A binder for the Lactobacillus DUF3284 domain-containing protein faces a mixed chemical problem. The site combines aromatic and aliphatic side chains, which favor burial, with charged and polar groups, which need water or a suitable partner. Here a 65-residue minibinder meets it with two helices.

Target sequence: MRADTLTYRYVYQSPQNKLYQTLLDQQLKYFKYHDANITSLHEGDEISTNLKTKIRNLDSATTIKVTKIVPNKEFQLETHQPGDHNITQTFKFDKNVNGKNELVYSEQTNIKTVRGQSYFFLTALLYKFFYNRGMKKKLQYLDKIALGVA

Starting binder: DEEKEEFVEELEDQFIAYLALLYQRIEFFTANSNNPLGEELREDSKKDFEEFEEISLKILEIAKQ

Here is the predicted structure of the unmutated complex.
Amino acid sequence: MRADTLTYRYVYQSPQNKLYQTLLDQQLKYFKYHDANITSLHEGDEISTNLKTKIRNLDSATTIKVTKIVPNKEFQLETHQPGDHNITQTFKFDKNVNGKNELVYSEQTNIKTVRGQSYFFLTALLYKFFYNRGMKKKLQYLDKIALGVA
Amino acid sequence: DEEKEEFVEELEDQFIAYLALLYQRIEFFTANSNNPLGEELREDSKKDFEEFEEISLKILEIAKQ
């Protein structure tokens, strides 16, 4: 099994430009927290973050780079993690086949090893479950902010 | 042995990579939130992170034997 792309589609209620700006505003807050010199987001902006887990007693370093900004249409990040894991995270604003305003969030990952493939498959399924469970709530939250009700 | 240790390390790397993504999304959507809805979402998302981490530890325990 390959876990190369996960996609979540969300029909949003706010005006497209407001939701896009809300997304960028929230991403700016995140980038500023790690680098106070960033006052607005540009393609090429990069931060480094650390995560400590119970799995390993060492911090896991991650870099996150803004790779695409298309006003009101697209925002993309590329994340590099230990073990040569690369993740591309894309937010696309479009109309769906029914003419509804749709935000499409996708994560494209590489899987570098297939050793012990049943365990790696299980890991990918576990992640997919948590991905699906949490993404709706997060996109609804942004939409509520853009509507002025959060 | 050495082959098993490499396998377990690779599996650990995969779990850590996914945990980093779960954490990153918490920060992406709720960083510096000043409203109760954002705080609630952040706390709920942290519970998801912890649940994934606990399951990961159990799987790793089995894989290590």
């Amino acid at each position: 099994m390959r876990a190369d792309t996960l996609t979540y589609r969300y029909v949003y209620q706010s005006p497209q430009n407001k939701l896009y700006q809300t997304l960028l505003d929230q991403q700016l807050k995140y980038f500023k927290y790690h680098d106070a010199n960033i006052t607005s987001l540009h393609e090429g902006d990069e931060i480094s973050t650390n995560l400590k887990t119970k799995i390993r007693n060492l911090d896991s370093a991650t870099t996150i780079k803004v790779t695409k900004i298309v006003p009101n249409k697209e925002f993309q990040l590329e994340t590099h993690q230990p073990g040569d894991h690369n993740i591309t995270q894309t937010f696309k604003f479009d109309k769906n086949v029914n003419g509804k305003n749709e935000l499409v969030y996708s994560e494209q990952t590489n899987i570098k090893t297939v050793r012990g493939q049943s365990y790696f498959f299980l890991t990918a399924l576990l992640y997919k479950f948590f991905y699906n469970r949490g993404m709706k709530k997060k996109l609804q939250y942004l939409d509520k902010i853009a509507l002025g009700v959060a | 042995d050495e082959e098993k240790e490499e396998f377990v390390e690779e599996l650990e790397d995969q779990f850590i990579a996914y945990l980093a993504l779960l954490y990153q999304r918490i920060e992406f959507f709720t960083a510096n939130s000043n409203n109760p809805l954002g705080e609630e979402l952040r706390e709920d998302s942290k519970k998801d992170f912890e649940e994934f981490e606990e399951i990961s530890l159990k799987i790793l325990e089995i894989a290590k034997q």

Every structure and binding effect described here is computed, not measured. Replacements are always in the binder. Each variant is compared with the running best, initially the starting binder, and is carried forward only if it improves on it.

## Variant 1

Problem: A17L/I59L/A63G alters both helices. Binder A17 contacts target H85 and makes a backbone hydrogen bond to Q81; binder I59 and A63 rest on target Y119, with I59 also reaching L122. Is this predicted to help or harm binding?

Solution: Neither, really. The leucine at 17 reaches target I87, T109 and I111, while positions 59 and 63 let go of Y119. Gains and losses may cancel.

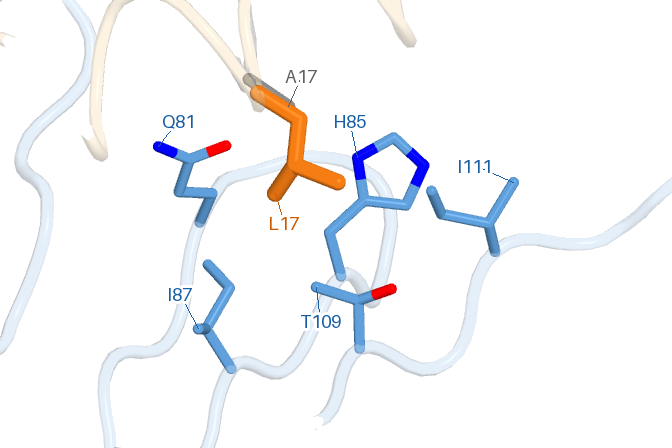
A17L beside target Q81, H85, I87, T109 and I111, with the old side chain gray, the new one orange and target residues blue. These views use one predicted model apiece and draw its polar contacts as dashes; the discussion ignores those that don't recur across predictions.

## Variant 2

Problem: Binder D48 lies against target F130 and pairs with R133. Is it true that A17L/D48Y, which again changes the alanine by target H85, leaves predicted binding unaffected?

Solution: Yes, essentially. The leucine finds the same partners as before. The tyrosine leans on target R133, perhaps making up for the lost salt bridge.

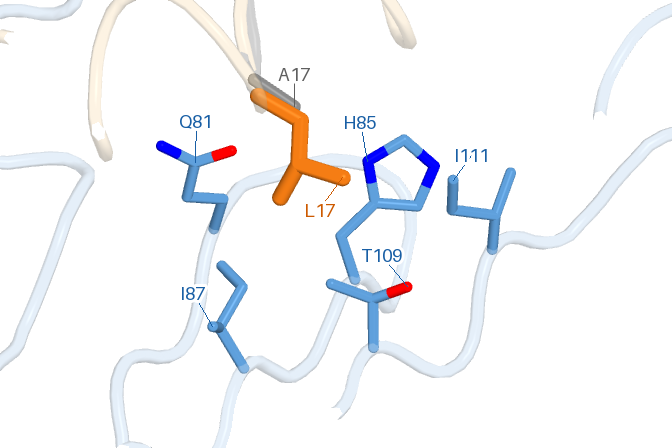
A17L among target Q81, H85, I87, T109 and I111.

## Variant 3

Problem: Binder K4 has no stable partner, A20 grazes target L51, T62 and Q81, and binder I55 meets target L126 and F130. What does K4Q/A20V/I55L do to the modelled interaction?

Solution: Nothing notable. The valine settles against all three neighbors, the leucine keeps only F130, and the glutamine stays free. The extra bulk at 20 seems to fit, without net benefit.

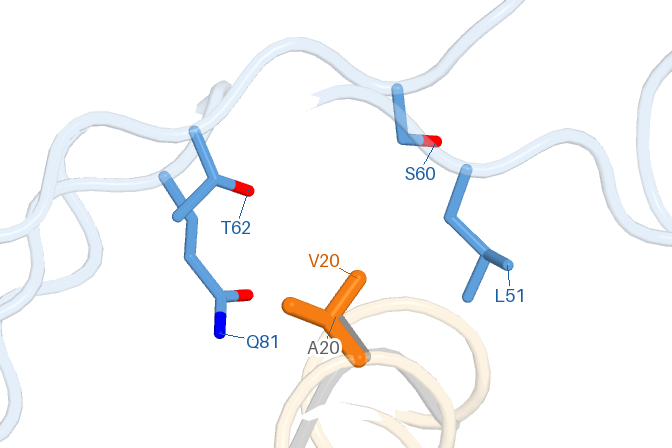
A20V near target L51, S60, T62 and Q81.

## Variant 4

Problem: Binder loop residue S33 hydrogen-bonds to target Y141, and binder I59 sits on target Y119 and L122. Is predicted binding tighter or looser after S33T/I59V?

Solution: Neither, really. Threonine keeps the hydroxyl and its bond, while the shorter valine retains only Y119. Contact with L122 appears dispensable.

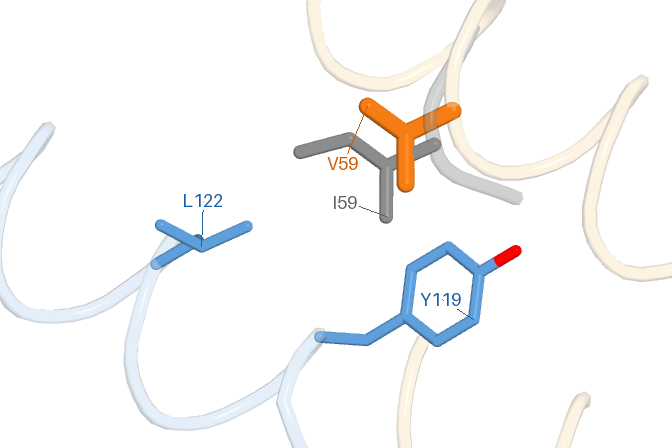
I59V beside target Y119 and L122.

## Variant 5

Problem: D48W/E53Q/I59V revisits binder D48, by target F130 and R133, and I59, by target Y119 and L122. Binder E53 hydrogen-bonds to the backbone of target K54. Should we expect help or harm?

Solution: Neither is predicted. Tryptophan spreads over target F130, R133, G134 and K137, glutamine keeps the backbone bond, and valine loses contact. The broader ring may only repay the lost salt bridge and packing.

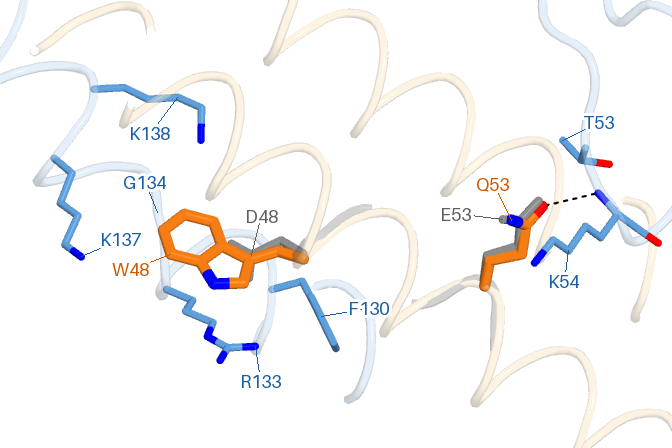
D48W/E53Q with target K54, F130, R133, G134 and K137.

## Variant 6

Problem: Binder A17 faces target Q81 and H85, L21 lies on target I87 and Y127, and E27 meets target Y30. Would A17L/L21K/E27Q leave computed binding unaffected?

Solution: Yes, essentially. Lysine keeps both contacts, pairs with target E107 and hydrogen-bonds to T109. Leucine again reaches target I111, and glutamine stays on Y30. The new polar bonds may just cover the cost of drawing a charge out of water.

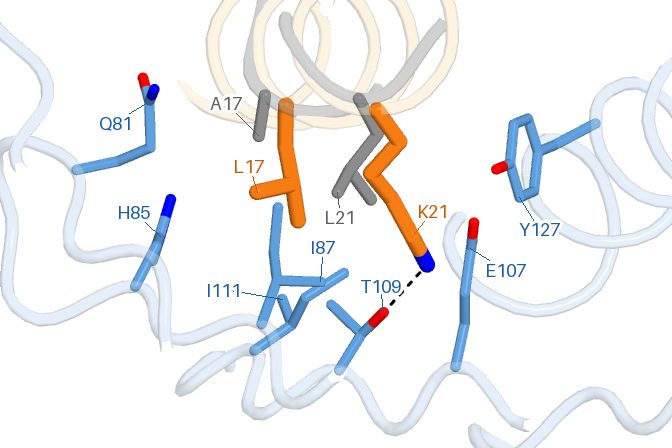
L21K/A17L with target I87, E107, T109, I111 and Y127.

## Variant 7

Problem: Binder Q14 rests on target F120 and T123, while N32 brushes target K29 and Y33. What is Q14M/N32Q predicted to do to the interaction?

Solution: It holds steady. Methionine adds target I111 and A124, and glutamine settles on K29. These extra contacts bring no evident gain.

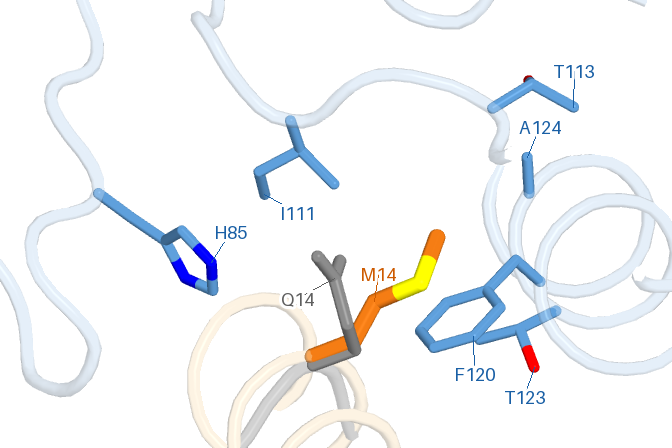
Q14M among target I111, F120, T123 and A124.

## Variant 8

Problem: Binder L22 contacts target Y127, and binder Y23 contacts target L51. Does the model bind tighter or looser after L22I/Y23F?

Solution: Neither, really. Both replacements keep their partners, suggesting that the ring at 23 can serve without its hydroxyl.

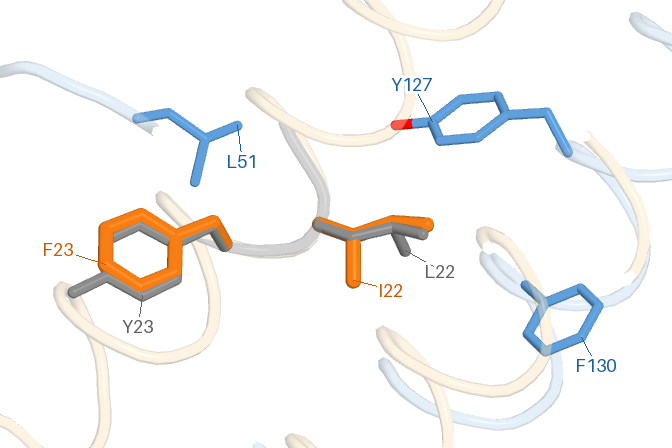
L22I/Y23F beside target L51, Y127 and F130.

## Variant 9

Problem: Binder E27 meets target Y30, and F29 nestles among target F91, M135, K138, L139 and L142. Does E27Q/F29Y help or harm predicted binding?

Solution: Neither, really. Glutamine adds a hydrogen bond to target H34, and tyrosine lies against K138 and Y141. Its hydroxyl may disfavor the greasy pocket, yet leaving that pocket has no apparent net cost.

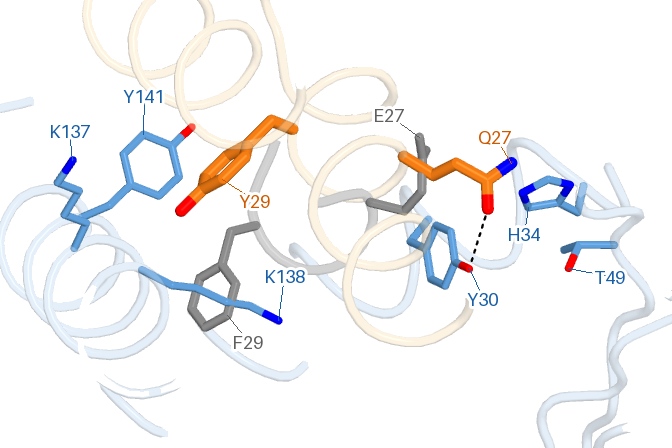
F29Y/E27Q near target Y30, H34, K138 and Y141, with the old binder laid onto the new pose.

## Variant 10

Problem: Binder E6 skims target R115, F7 covers target G116, Y119 and F120, and L37 meets target Y141. Is it true that E6P/F7V/L37Y leaves modelled binding unaffected?

Solution: Yes, essentially. Proline makes no lasting contact, valine only grazes target F120, and tyrosine touches Y141 and A150. The ring at 7 may contribute little.

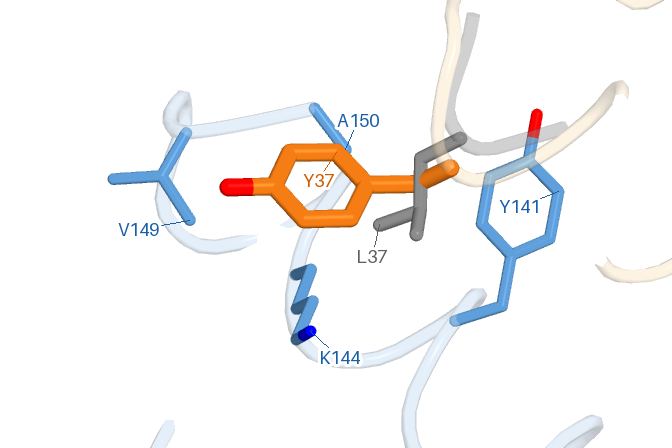
L37Y near target Y141, K144, V149 and A150.

## Variant 11

Problem: Binder E9 and E10 lightly touch target R56 and F120, respectively, while Y18 lies on target T123, A124 and Y127. What does E9D/E10D/Y18F do to the computed interaction?

Solution: Nothing notable. Binder D9 makes a backbone hydrogen bond to target R56, and D10 pairs with target R115. Phenylalanine keeps T123 and Y127, probably preserving the essential packing.

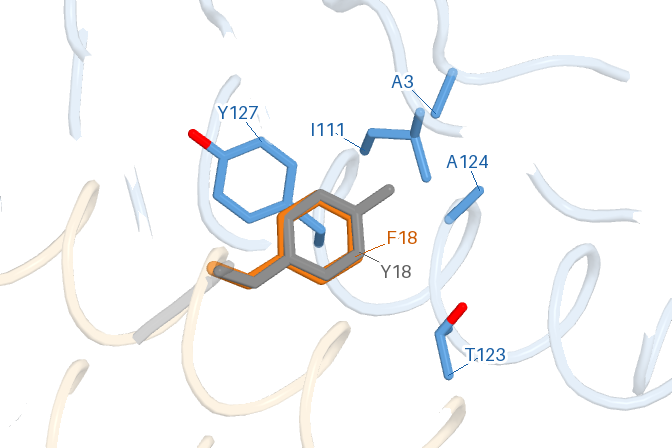
Y18F beside target I111, T123, A124 and Y127.

## Variant 12

Problem: Binder E10 grazes target F120, L41 lies on target K137, K138 and Y141, and E51 touches target F130 and pairs with R133. Is predicted binding tighter or looser after E10Q/L41F/E51F?

Solution: Much looser. Glutamine gains packing on target V114 and F120, but position 41 loses Y141 and position 51 its salt bridge. A rigid ring may fit poorly at 41, and removing acids near a basic surface may hurt, though no replacement is isolated.

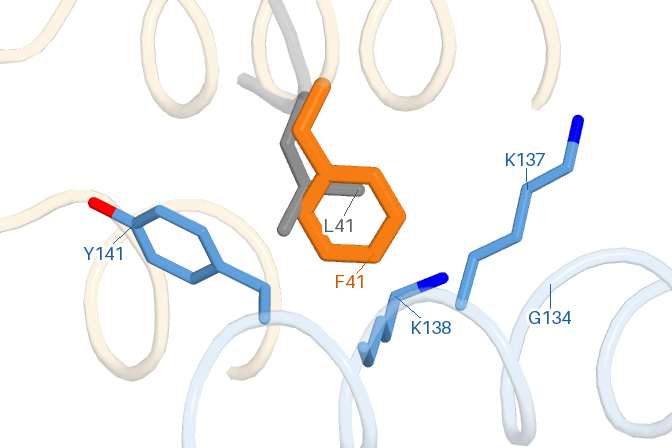
L41F beside target G134, K137, K138 and Y141.

## Variant 13

Problem: Binder F7 covers target G116, Y119 and F120, while D48 and E51 both meet target F130 and pair with R133. Is F7W/D48W/E51Y predicted to help or harm?

Solution: Neither, really. Binder W7 spans target V114, Q117, Y119 and F120, and both other rings keep F130. Both salt bridges vanish, so losing the one at 51 is unlikely to explain variant 12 alone.

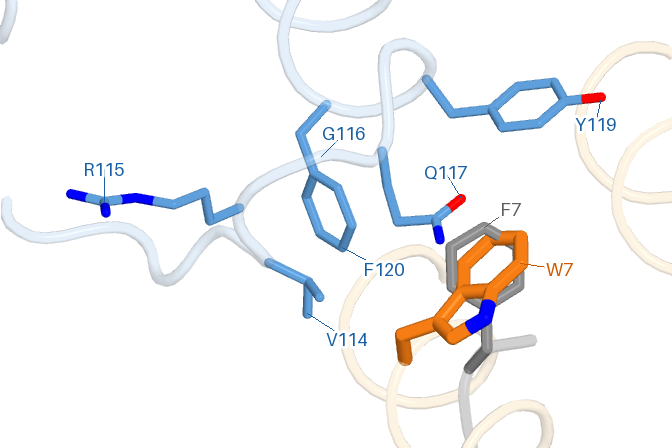
F7W near target V114, Q117, Y119 and F120.

## Variant 14

Problem: Binder Q14 rests on target F120 and T123, and A17 sits by target Q81 and H85. Is it true that Q14I/A17V leaves predicted binding unaffected?

Solution: No, it rises, and this becomes the running best. Isoleucine turns to target I111, while valine packs against Q81, H85 and I87. Methionine and leucine reached this patch earlier without benefit, so the compact, beta-branched shapes may matter. Neither replacement can take sole credit.

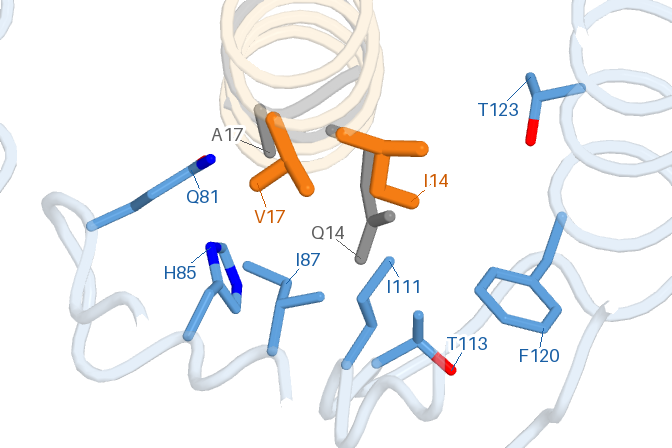
Q14I/A17V among target Q81, H85, I87 and I111.

## Variant 15

Problem: In the new running best, binder F7 touches target Y119, F15 touches target T123, and D44 barely reaches target K137. What does F7E/F15A/D44E do to the modelled interaction?

Solution: It tightens it, and these replacements are also carried forward. The longer acid at 44 forms a salt bridge with target K137. Positions 7 and 15 keep only glancing contacts, while binder E10 and L11 gain target F120 and V17 gains target I111. The new ion pair, or closer seating without the rings, could be responsible.

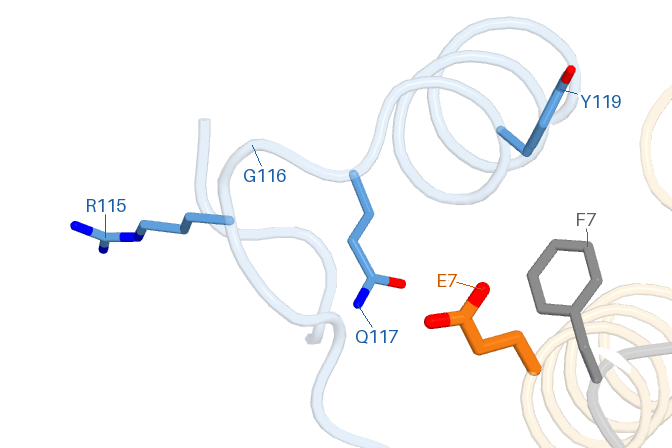
F7E near target R115, G116, Q117 and Y119.

## Variant 16

Problem: Binder Y18 lies on target T123, A124 and Y127, L19 on target T53 and I55, and L37 on target Y141. Is binding expected to be tighter or looser after Y18L/L19V/L37D?

Solution: Looser, so the running best stands. Leucine keeps only Y127, valine scarcely reaches its neighbors, and aspartate sets a charge against Y141. Thinner nonpolar packing is a plausible cause, though the blame cannot be divided.

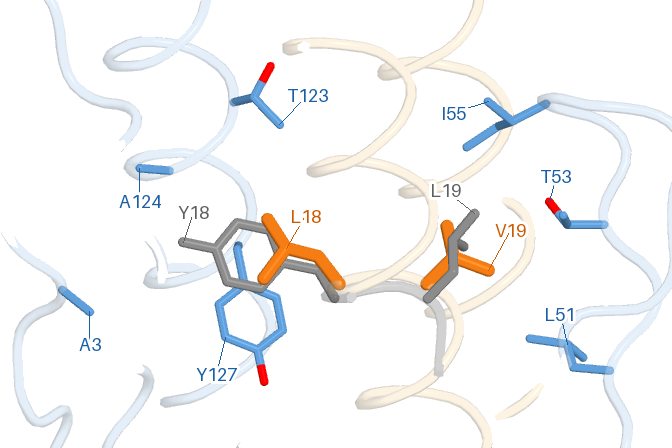
Y18L/L19V with target T53, I55, T123, A124 and Y127.

## Variant 17

Problem: Binder E12 touches target I55 and pairs with R56, while F29 now rests on target K138 and Y141. Does E12G/F29G help or harm computed binding?

Solution: Neither, really. The glycines give up nearly all these contacts, but binder F28 picks up target Y141 and L142, possibly covering for its neighbor.

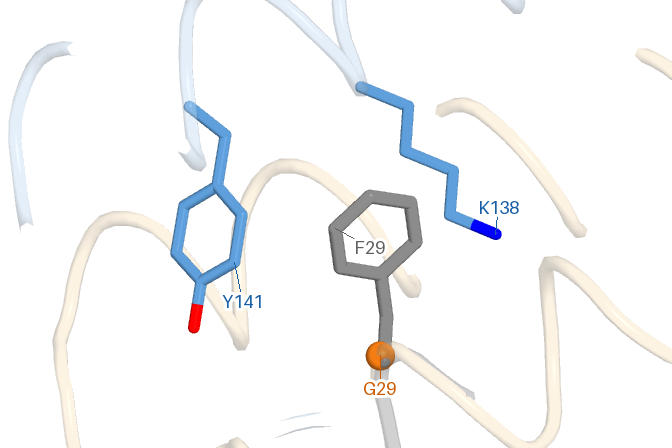
F29G beside target K138 and Y141.

## Variant 18

Problem: Binder D13 pairs with target R56, F28 meets target Q26, Q27, Y30 and K138, and E53 bonds to the backbone of target K54. Would D13E/F28L/E53Y leave predicted binding unaffected?

Solution: Yes, essentially. Position 13 loses its salt bridge, leucine fits against target Q27, Y30 and L77, and tyrosine keeps the backbone bond while adding T53. These substitutes seem to preserve enough of the fit.

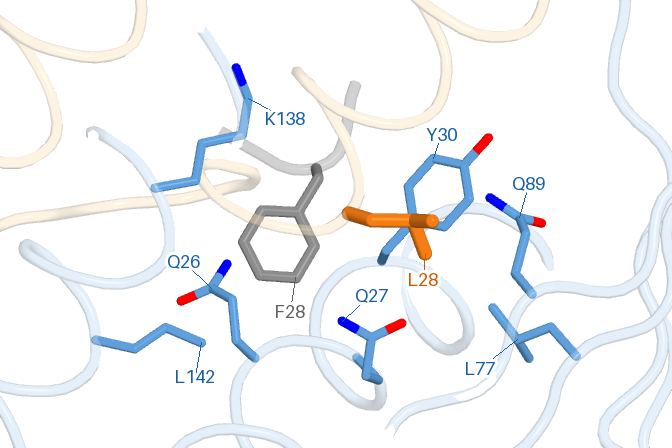
F28L among target Q26, Q27, Y30, L77 and K138.

## Variant 19

Problem: Binder F49 touches target L51, K58 has no stable partner, and I62 touches target Y119. What is F49Y/K58A/I62V predicted to do to the interaction?

Solution: Nothing notable. Tyrosine and valine keep the same partners, probably because the changes are modest, and alanine stays clear of the target.

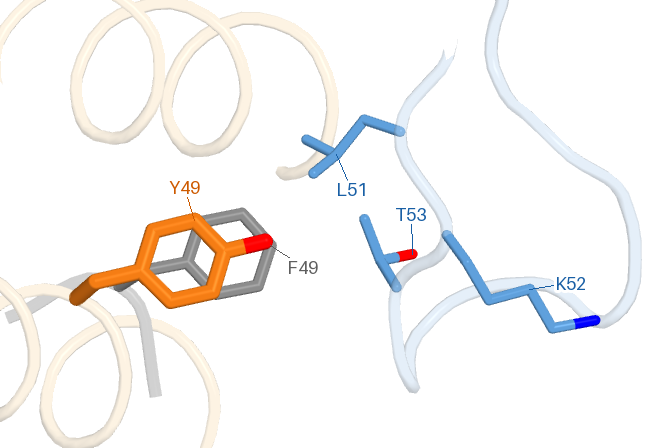
F49Y beside target L51, K52 and T53.

## What the predictions favor

The overall best is variant 15, carrying F7E/Q14I/F15A/A17V/D44E. It is predicted to bind far better than the starting binder, with a confidently modelled interface.

Final binder: DEEKEEEVEELEDIAIVYLALLYQRIEFFTANSNNPLGEELREESKKDFEEFEEISLKILEIAKQ

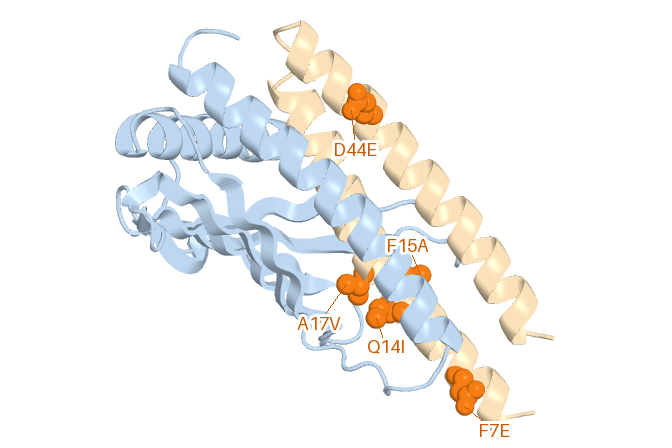
The final complex, with the target pale blue, the binder pale orange and side chains that differ from the start as orange spheres.

The predictions favor beta-branched nonpolar residues at binder positions 14 and 17, facing target H85, I87 and I111. They also favor glutamate at 44, reaching target K137, together with removal of the rings at 7 and 15. Each group is supported only as a set.

Around these, the modelled interface rests on an aromatic ring at binder 18 against target T123 and Y127, leucine at 19 against target T53 and I55, and nonpolar residues at 37 and 41 against target Y141. Binder Q24, bonding to target T79 and Q89, and F52, on target L126, Y127 and F130, also sit in the interface but remain untested. Positions 29, 48, 53 and 59 appear tolerant.

The combinations to avoid are smaller side chains at 18 and 19 with an acid at 37, and especially phenylalanines at 41 and 51 with loss of the acid at 10. Larger side chains or extra contacts alone do not reliably improve predicted binding to this target.